Side-chain recognition between a minibinder and an aspartate carbamoyltransferase regulatory subunit

The target was the aspartate carbamoyltransferase regulatory subunit from Eubacteriales.

Target sequence: MLKITTIKKGIVMDHIKAGTGIKIFNHLELDKVEYPVALIMNVESSKLGRKDIIKIEDNVSLDYTFLRLLSPSITINIVEDERIVDKIKPTLPEKVVNIISCRNPRCITTIEKDIPQVFNLTSKAKGVYRCDYCYETSEFCNL

Starting minibinder sequence: QAVVELELPERVSRRQQILRFRHRGRRYLLLIGFSSPPPRPRPRVRVSVDDDLNFDFDELARAFGVEKIRAVIIVQLQ

Co-folded model of the target and the binder:
Amino acid sequence: MLKITTIKKGIVMDHIKAGTGIKIFNHLELDKVEYPVALIMNVESSKLGRKDIIKIEDNVSLDYTFLRLLSPSITINIVEDERIVDKIKPTLPEKVVNIISCRNPRCITTIEKDIPQVFNLTSKAKGVYRCDYCYETSEFCNL
Amino acid sequence: QAVVELELPERVSRRQQILRFRHRGRRYLLLIGFSSPPPRPRPRVRVSVDDDLNFDFDELARAFGVEKIRAVIIVQLQ
Repeated sequence: MLKITTIKKGIVMDHIKAGTGIKIFNHLELDKVEYPVALIMNVESSKLGRKDIIKIEDNVSLDYTFLRLLSPSITINIVEDERIVDKIKPTLPEKVVNIISCRNPRCITTIEKDIPQVFNLTSKAKGVYRCDYCYETSEFCNL
Repeated sequence: QAVVELELPERVSRRQQILRFRHRGRRYLLLIGFSSPPPRPRPRVRVSVDDDLNFDFDELARAFGVEKIRAVIIVQLQ
């Protein structure tokens, strides 16, 4: 059985595309928590070339809802006794507000800053979202 | 497990220090966030780190003379 011995217990978020780990760190407000957190940036990855890693040394409950949108290749491992005991597979949320941006440069939401950027999932199998304003669709990994 | 030497590059604030270290042929920056301002920083601090870049936060806290380390950011340099 493959083991990650990087921490005694907690959460290891791995295979984060290099440069996107800080987005997740900020989204989860990990600079404001009382438990130990490490953000490891720009290390080698056989899968991604380069990656970021987040390690949380506590068994805390975190909201994983938007993590695949922030970093599509993310893997989340729950560690106990220096072993992976569970893997969390984040799902794609049905509706997303102000997490991703519309790629259509003529969309009113890219022009008018006061309008929230709203997307709805139109294909769960393909991970396709539609902008609520211009109706352009895109796979979540391209946003 | 290996012992690395953390070298203070020149920037010091009340609750944050940026240090350099080498491990397994690679160079790193370490940004440490402290729970309270540490005493005057030492120019070189020796601490243990494993192959997966895990530092023992209690060891770090003792090495810097603080009660607690809040967070670390480790950046591999080219």

All structures and changes in binding described here were predicted, not measured.

For the binder carrying V72E, predicted association with the target was strongly disfavored relative to the starting design, which remained the current lead. V72, in the binder's sixth strand, formed backbone hydrogen bonds with target V37 and L39 and rested against target A38. Glutamate kept these contacts, so the penalty probably came from placing a charge where the paired strands limited its access to water.

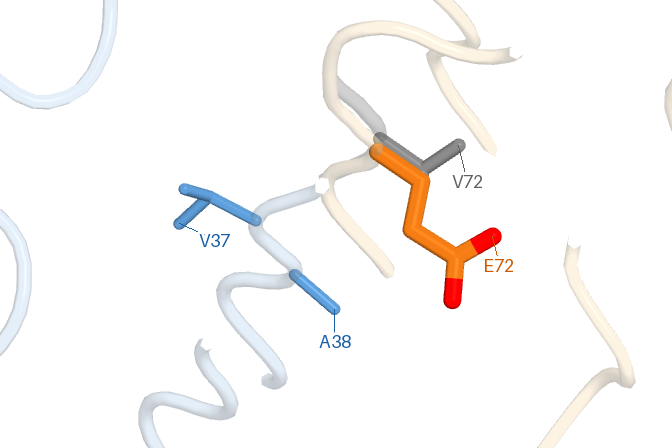
V72E beside target V37 and A38, with the old side chain in gray, the new one in orange and target residues in blue. Here and below, any dashes link polar atoms that lie close in one sampled model; the text follows the consensus of the predictions, so the two can differ.

With N54M/R70N, predicted binding suffered greatly. Binder loop residue N54 had hydrogen-bonded to target K55 and the backbone of target T6, while R70, in the sixth strand, had bonded to the backbone of target V33. The mutant could not be placed reliably on the target. Methionine lacks the amide of asparagine, and asparagine lacks the reach of arginine, so either mutation could have been responsible.

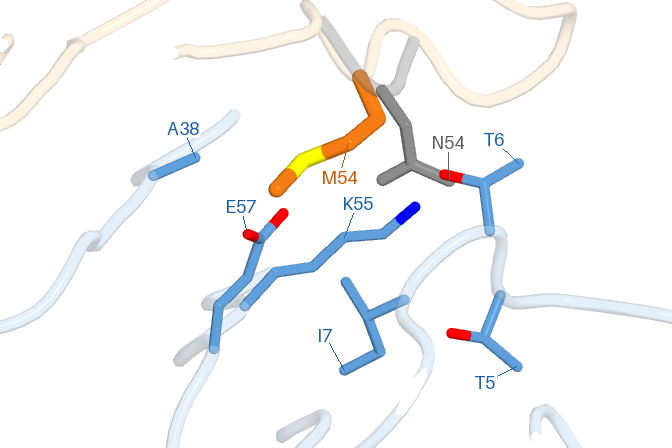
N54M among target T5, T6, I7, A38, K55 and E57.

According to the model, N54Y/F55N likely diminished binding by a wide margin. No dependable bound arrangement emerged. Binder F55 had only grazed target E57, whereas N54 had supplied hydrogen bonds that a bulky tyrosine might not reproduce. Removing the phenylalanine could also have unsettled the binder's loop, and the two effects were not separated.

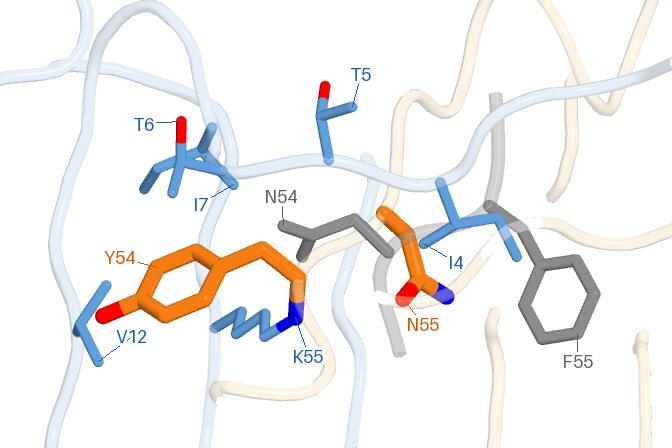
N54Y/F55N with target I4, T5, T6, I7, V12 and K55.

The V72T mutant was predicted to bind less tightly than the current lead. Threonine preserved the backbone bonds to target V37 and L39 but lost the packing against target A38. It resembles valine in shape, with a hydroxyl replacing one methyl group, so this result and the larger penalty for glutamate suggested a preference for a nonpolar side chain.

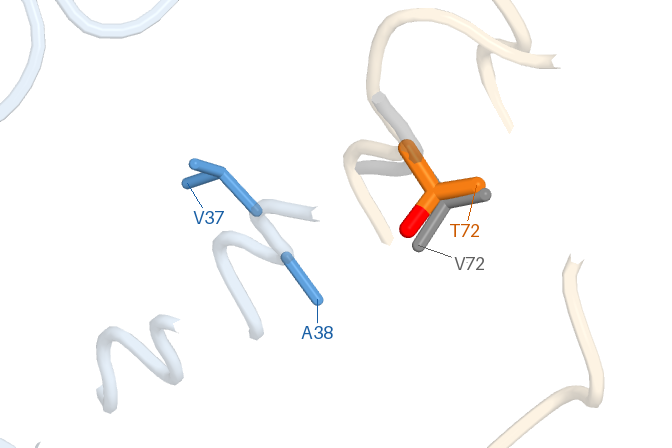
V72T next to target V37 and A38.

For the binder carrying I69V, modelled association was favored over that of the current lead. This loop residue, just ahead of the binder's sixth strand, made no persistent contact with the target as either isoleucine or the smaller valine. The contacts therefore did not explain the gain. The mutant became the current lead, and I69V was carried forward.

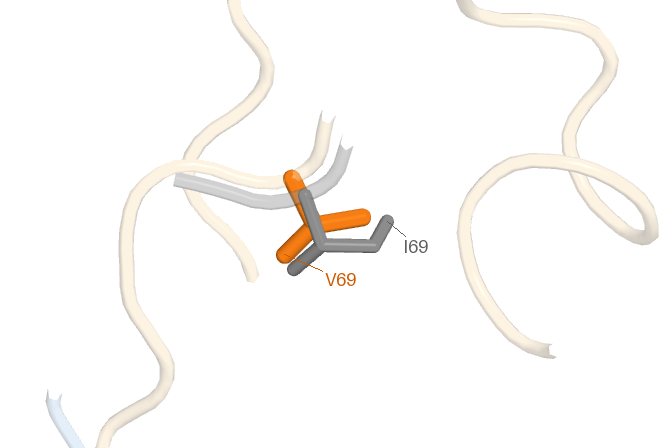
I69V, with no target residue near enough to be drawn.

In the case of N54Y/V72F, computed binding suffered severely. In the current lead, N54 lay against target T6 and hydrogen-bonded to target K55, while V72 touched target A38. The mutant yielded no trustworthy complex. Aromatic rings may have crowded the polar loop site, the closely paired strands, or both.

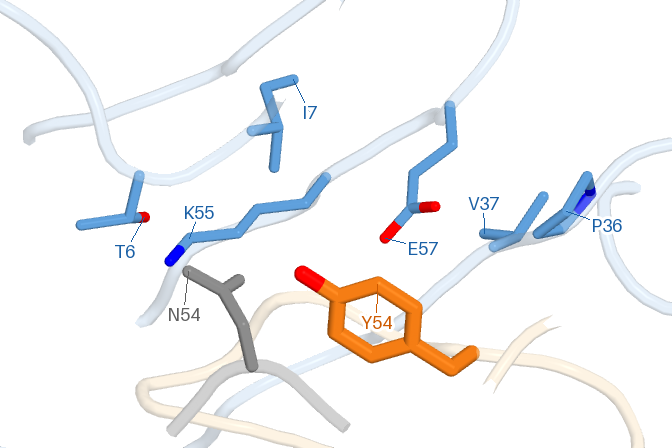
N54Y, with the mutant laid onto the earlier design's pose, near target T6, I7, P36, V37, K55 and E57.

The model indicated that D52N/I73V likely weakened binding. Binder loop residue 52 kept its backbone hydrogen bond to target K55, and strand residue 73 still met target L39 and M41. The unchanged contacts offered no clear cause. Losing a negative charge near the lysine, or trimming a side chain that covered hydrophobic surface, may have mattered.

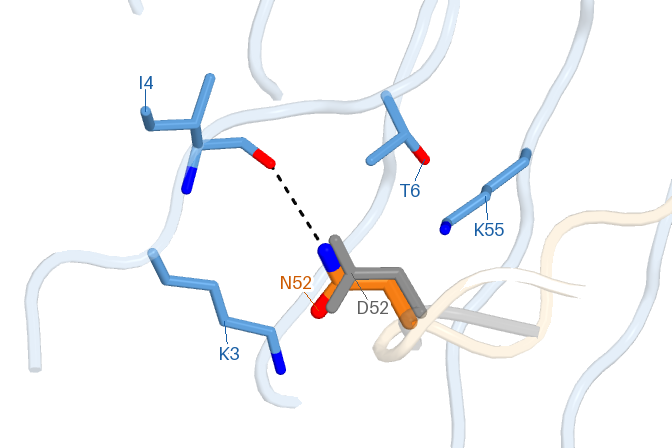
D52N near target K3, I4, T6 and K55.

The Q76Y mutant was expected to bind far less tightly than the current lead. Q76, toward the end of the binder's sixth strand, made backbone hydrogen bonds to target M41 and N42 and leaned on target V43. Tyrosine retained those bonds but packed against target N42 and R50 instead. Its rigid ring apparently fitted this end of the strand less well than the slender, flexible glutamine.

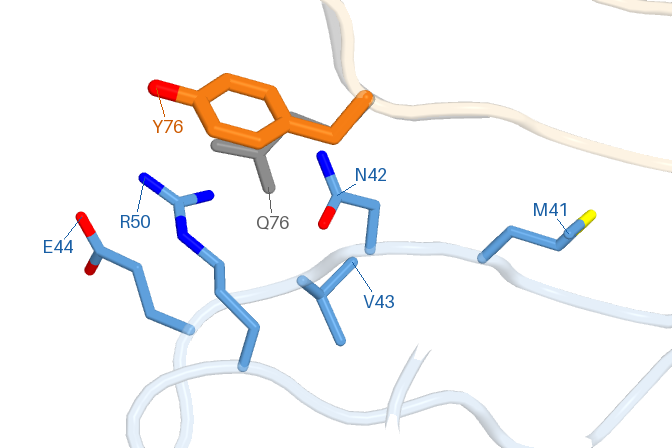
Q76Y alongside target M41, N42, V43, E44 and R50.

For the binder carrying V3E/Q16R, predicted association was on par with the current lead. The positions lay in the binder's first and third strands, and neither engaged the target consistently before or after mutation. The new charges were presumably tolerated because they lay outside the interface. Neither was retained.

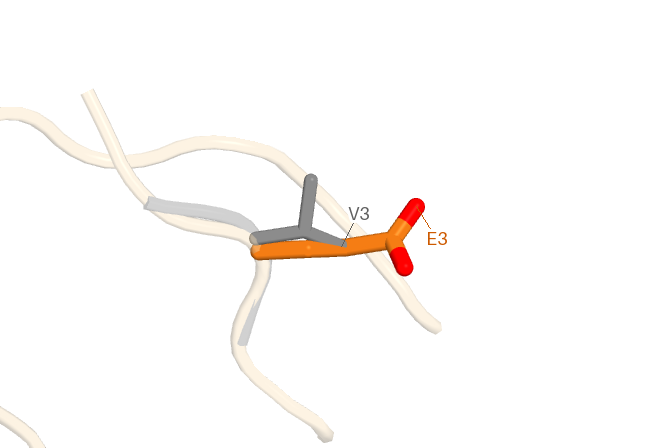
V3E, with no target residue close enough to appear.

With V72W/I74F, modelled binding fell sharply. Binder I74 had continued the strand pairing beyond V72, forming backbone bonds with target L39 and M41 while its side chain met target I40. No reliable placement was found for the mutant. Large rings on the same face of the strand may have held the backbones apart, although neither mutation was tested alone.

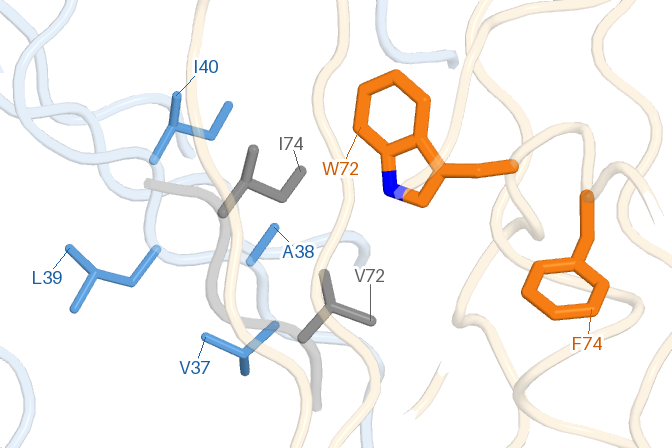
V72W/I74F, laid onto the earlier design's pose, with target V37, A38, L39 and I40.

By the model's account, I73V/Q76F likely reduced binding greatly. The current lead used I73 to cover target L39 and M41, and Q76 to contact target M41, N42 and V43. How the mutant would sit was uncertain. The result agreed with the earlier losses for a pair containing I73V and for a ring at binder position 76, without showing how much each contributed here.

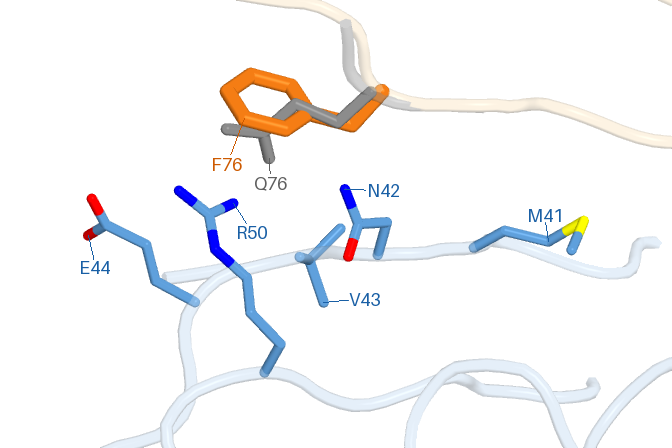
Q76F beside target M41, N42, V43, E44 and R50.

The I74R mutant was predicted to bind much more weakly than the current lead. Isoleucine had offered target I40 a hydrophobic partner in the middle of the paired strands, and with arginine no convincing complex formed in the model. A long, charged side chain was probably costly to strip of water and hard to fit there.

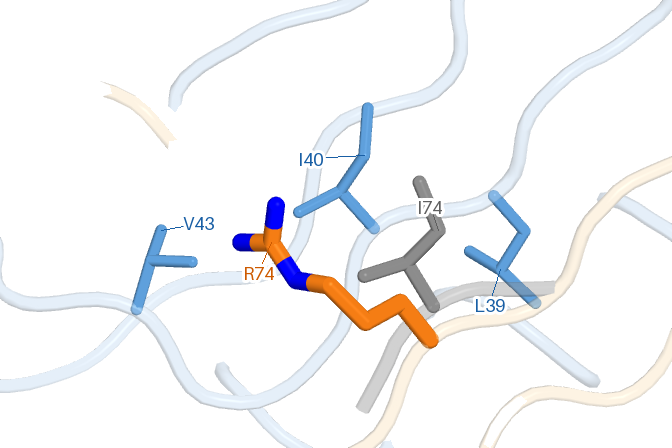
I74R near target L39, I40 and V43.

For the binder carrying K68I, computed association was heavily disfavored relative to the current lead. K68, in the loop preceding the binder's sixth strand, had formed a salt bridge with target E34. Isoleucine could offer no such charge pairing, and the mutant had no well-defined position on the target. The lysine thus appeared to help anchor this end of the interface.

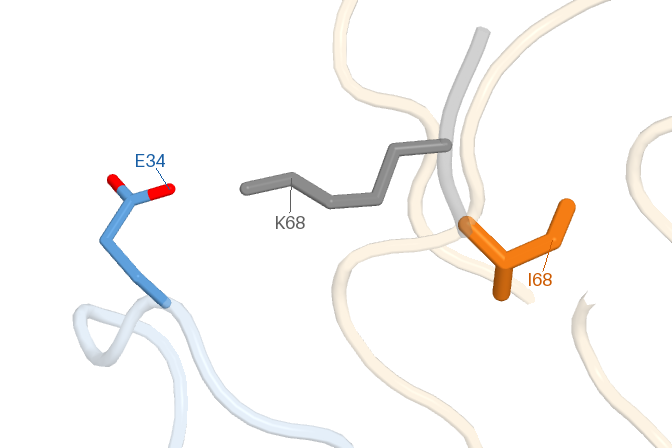
K68I, laid onto the earlier design's pose, with target E34.

As for F57I, predicted binding suffered badly. F57, in the binder's first helix, lay against target P36, and isoleucine still touched that proline. Elsewhere, binder R70 gained a backbone bond with target V37, but binder K68 lost its salt bridge to target E34. Aromatic faces pack well against proline, and replacing this one may have shifted the binder's seating.

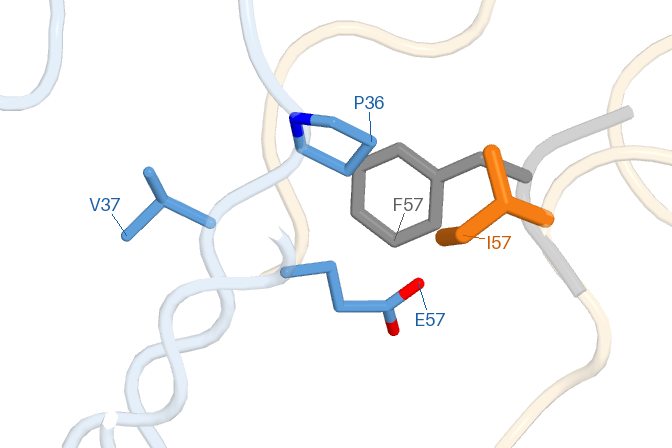
F57I with target P36, V37 and E57.

The model suggested that D52Y/V72I likely enhanced binding. Binder Y52 kept the backbone bond to target K55 and added packing against target T6. Binder I72 preserved the strand pairing and the contact with target A38, while neighboring binder A71 gained contacts with target F25 and V37. Broader nonpolar contact plausibly helped, though neither mutation could be credited alone. Both joined I69V in the current lead.

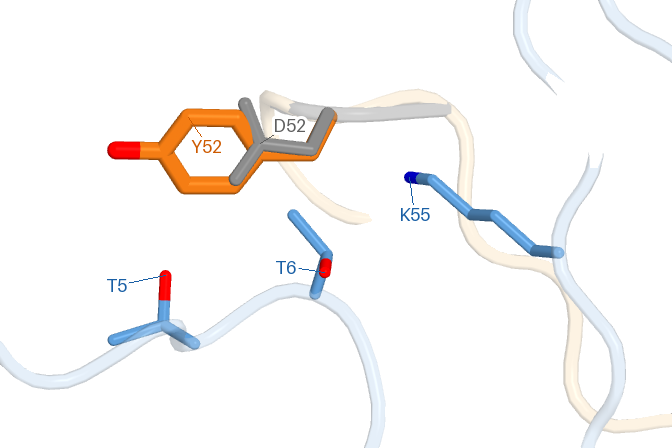
D52Y beside target T5, T6 and K55.

The F57L/V75F mutant was computed to bind far less tightly than the current lead. Binder L57 still met target P36, and F75, in the sixth strand, touched target N42 as well as valine's partner M41. However, binder K68 lost its packing and salt bridge with target E34, and binder A71 parted from target F25. The broken salt bridge echoed F57I, suggesting again that the ring at 57 helped seat the binder, although V75F may have added its own cost.

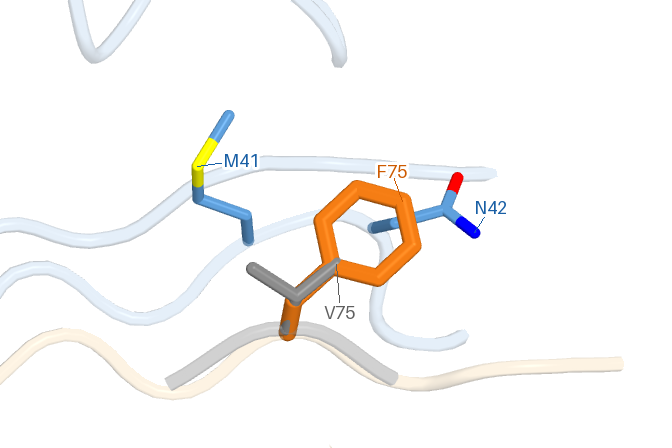
V75F next to target M41 and N42.

For the binder carrying R26H/Q76P, predicted association was disfavored relative to the current lead. R26, in the binder's fourth strand, had formed a salt bridge with target E44, whereas the shorter histidine made no lasting contact. Proline, which lacks a backbone NH, touched target M41 and N42 but lost glutamine's hydrogen bonds to them and to E44. Binder N54 gained a hydrogen bond to target T6, and binder K68 stopped packing against target E34. The lost polar bonds probably outweighed the gain.

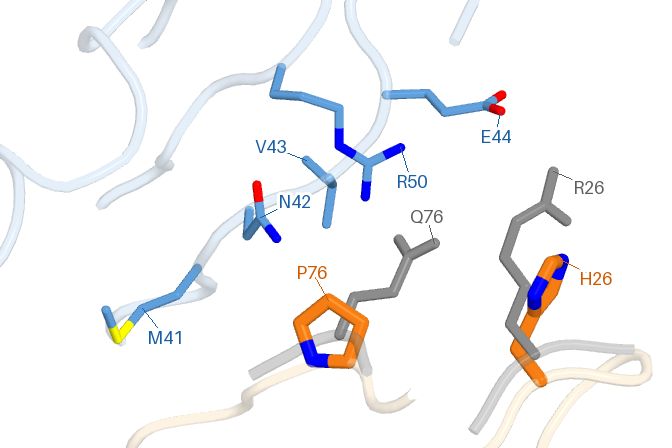
R26H/Q76P with target M41, N42, V43, E44 and R50.

With I18L/A71F, predicted binding improved. Residue 18, in the binder's third strand, had no sustained target contact in either form. In the sixth strand, F71 kept alanine's contacts with target F25 and V37 and extended to target D31. Binder I73 also gained contact with target F25, and binder R70 formed a backbone bond with target V37. The ring plausibly filled space between the target's helix and strand, though a contribution from I18L could not be excluded. Both mutations were kept.

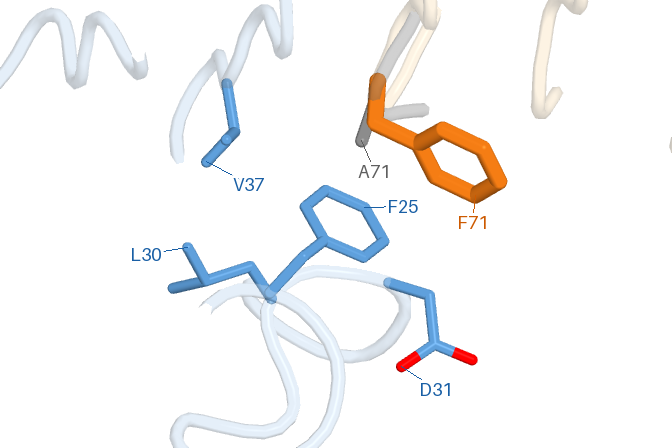
A71F among target F25, L30, D31 and V37.

The best design overall carried I18L/D52Y/I69V/A71F/V72I. Its predicted binding was far better than that of the starting design, and its interface was modelled with confidence.

Final sequence: QAVVELELPERVSRRQQLLRFRHRGRRYLLLIGFSSPPPRPRPRVRVSVDDYLNFDFDELARAFGVEKVRFIIIVQLQ

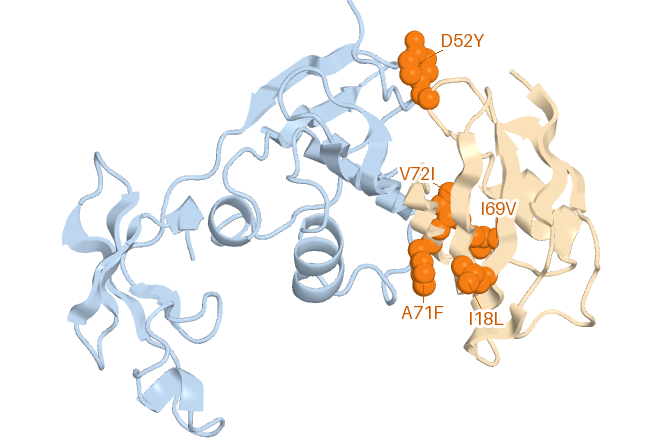
The whole final complex, with the target in pale blue, the binder in pale orange and side chains that differ from the start as orange spheres.

The predictions favored a binder whose residues 70 to 76 paired as a strand with target V37 to M41 and presented well-fitted hydrophobic side chains. On one face, branched aliphatic residues at binder 72 and 74 suited target A38 and I40. On the other, binder F71, I73 and V75 covered target F25, V37, L39 and M41, with room for a ring at 71. Around the strand, the favored binder had aromatic F57 against target P36, Y52 against target I4 and T5, and L53 against target I40. Its positive K68 and R26 met target E34 and E44, while the amides N54 and Q76 supplied hydrogen bonds. Valine was preferred to isoleucine at binder 69 for no evident reason.

The predictions argued against polar or charged residues at binder 72, arginine at 74, tyrosine at 76, and loss of the lysine at 68 or the ring at 57. Rings at 72, 74 or 75, replacement of N54, and D52N, I73V, R26H and Q76P also looked unfavorable, although that evidence came only from double mutants.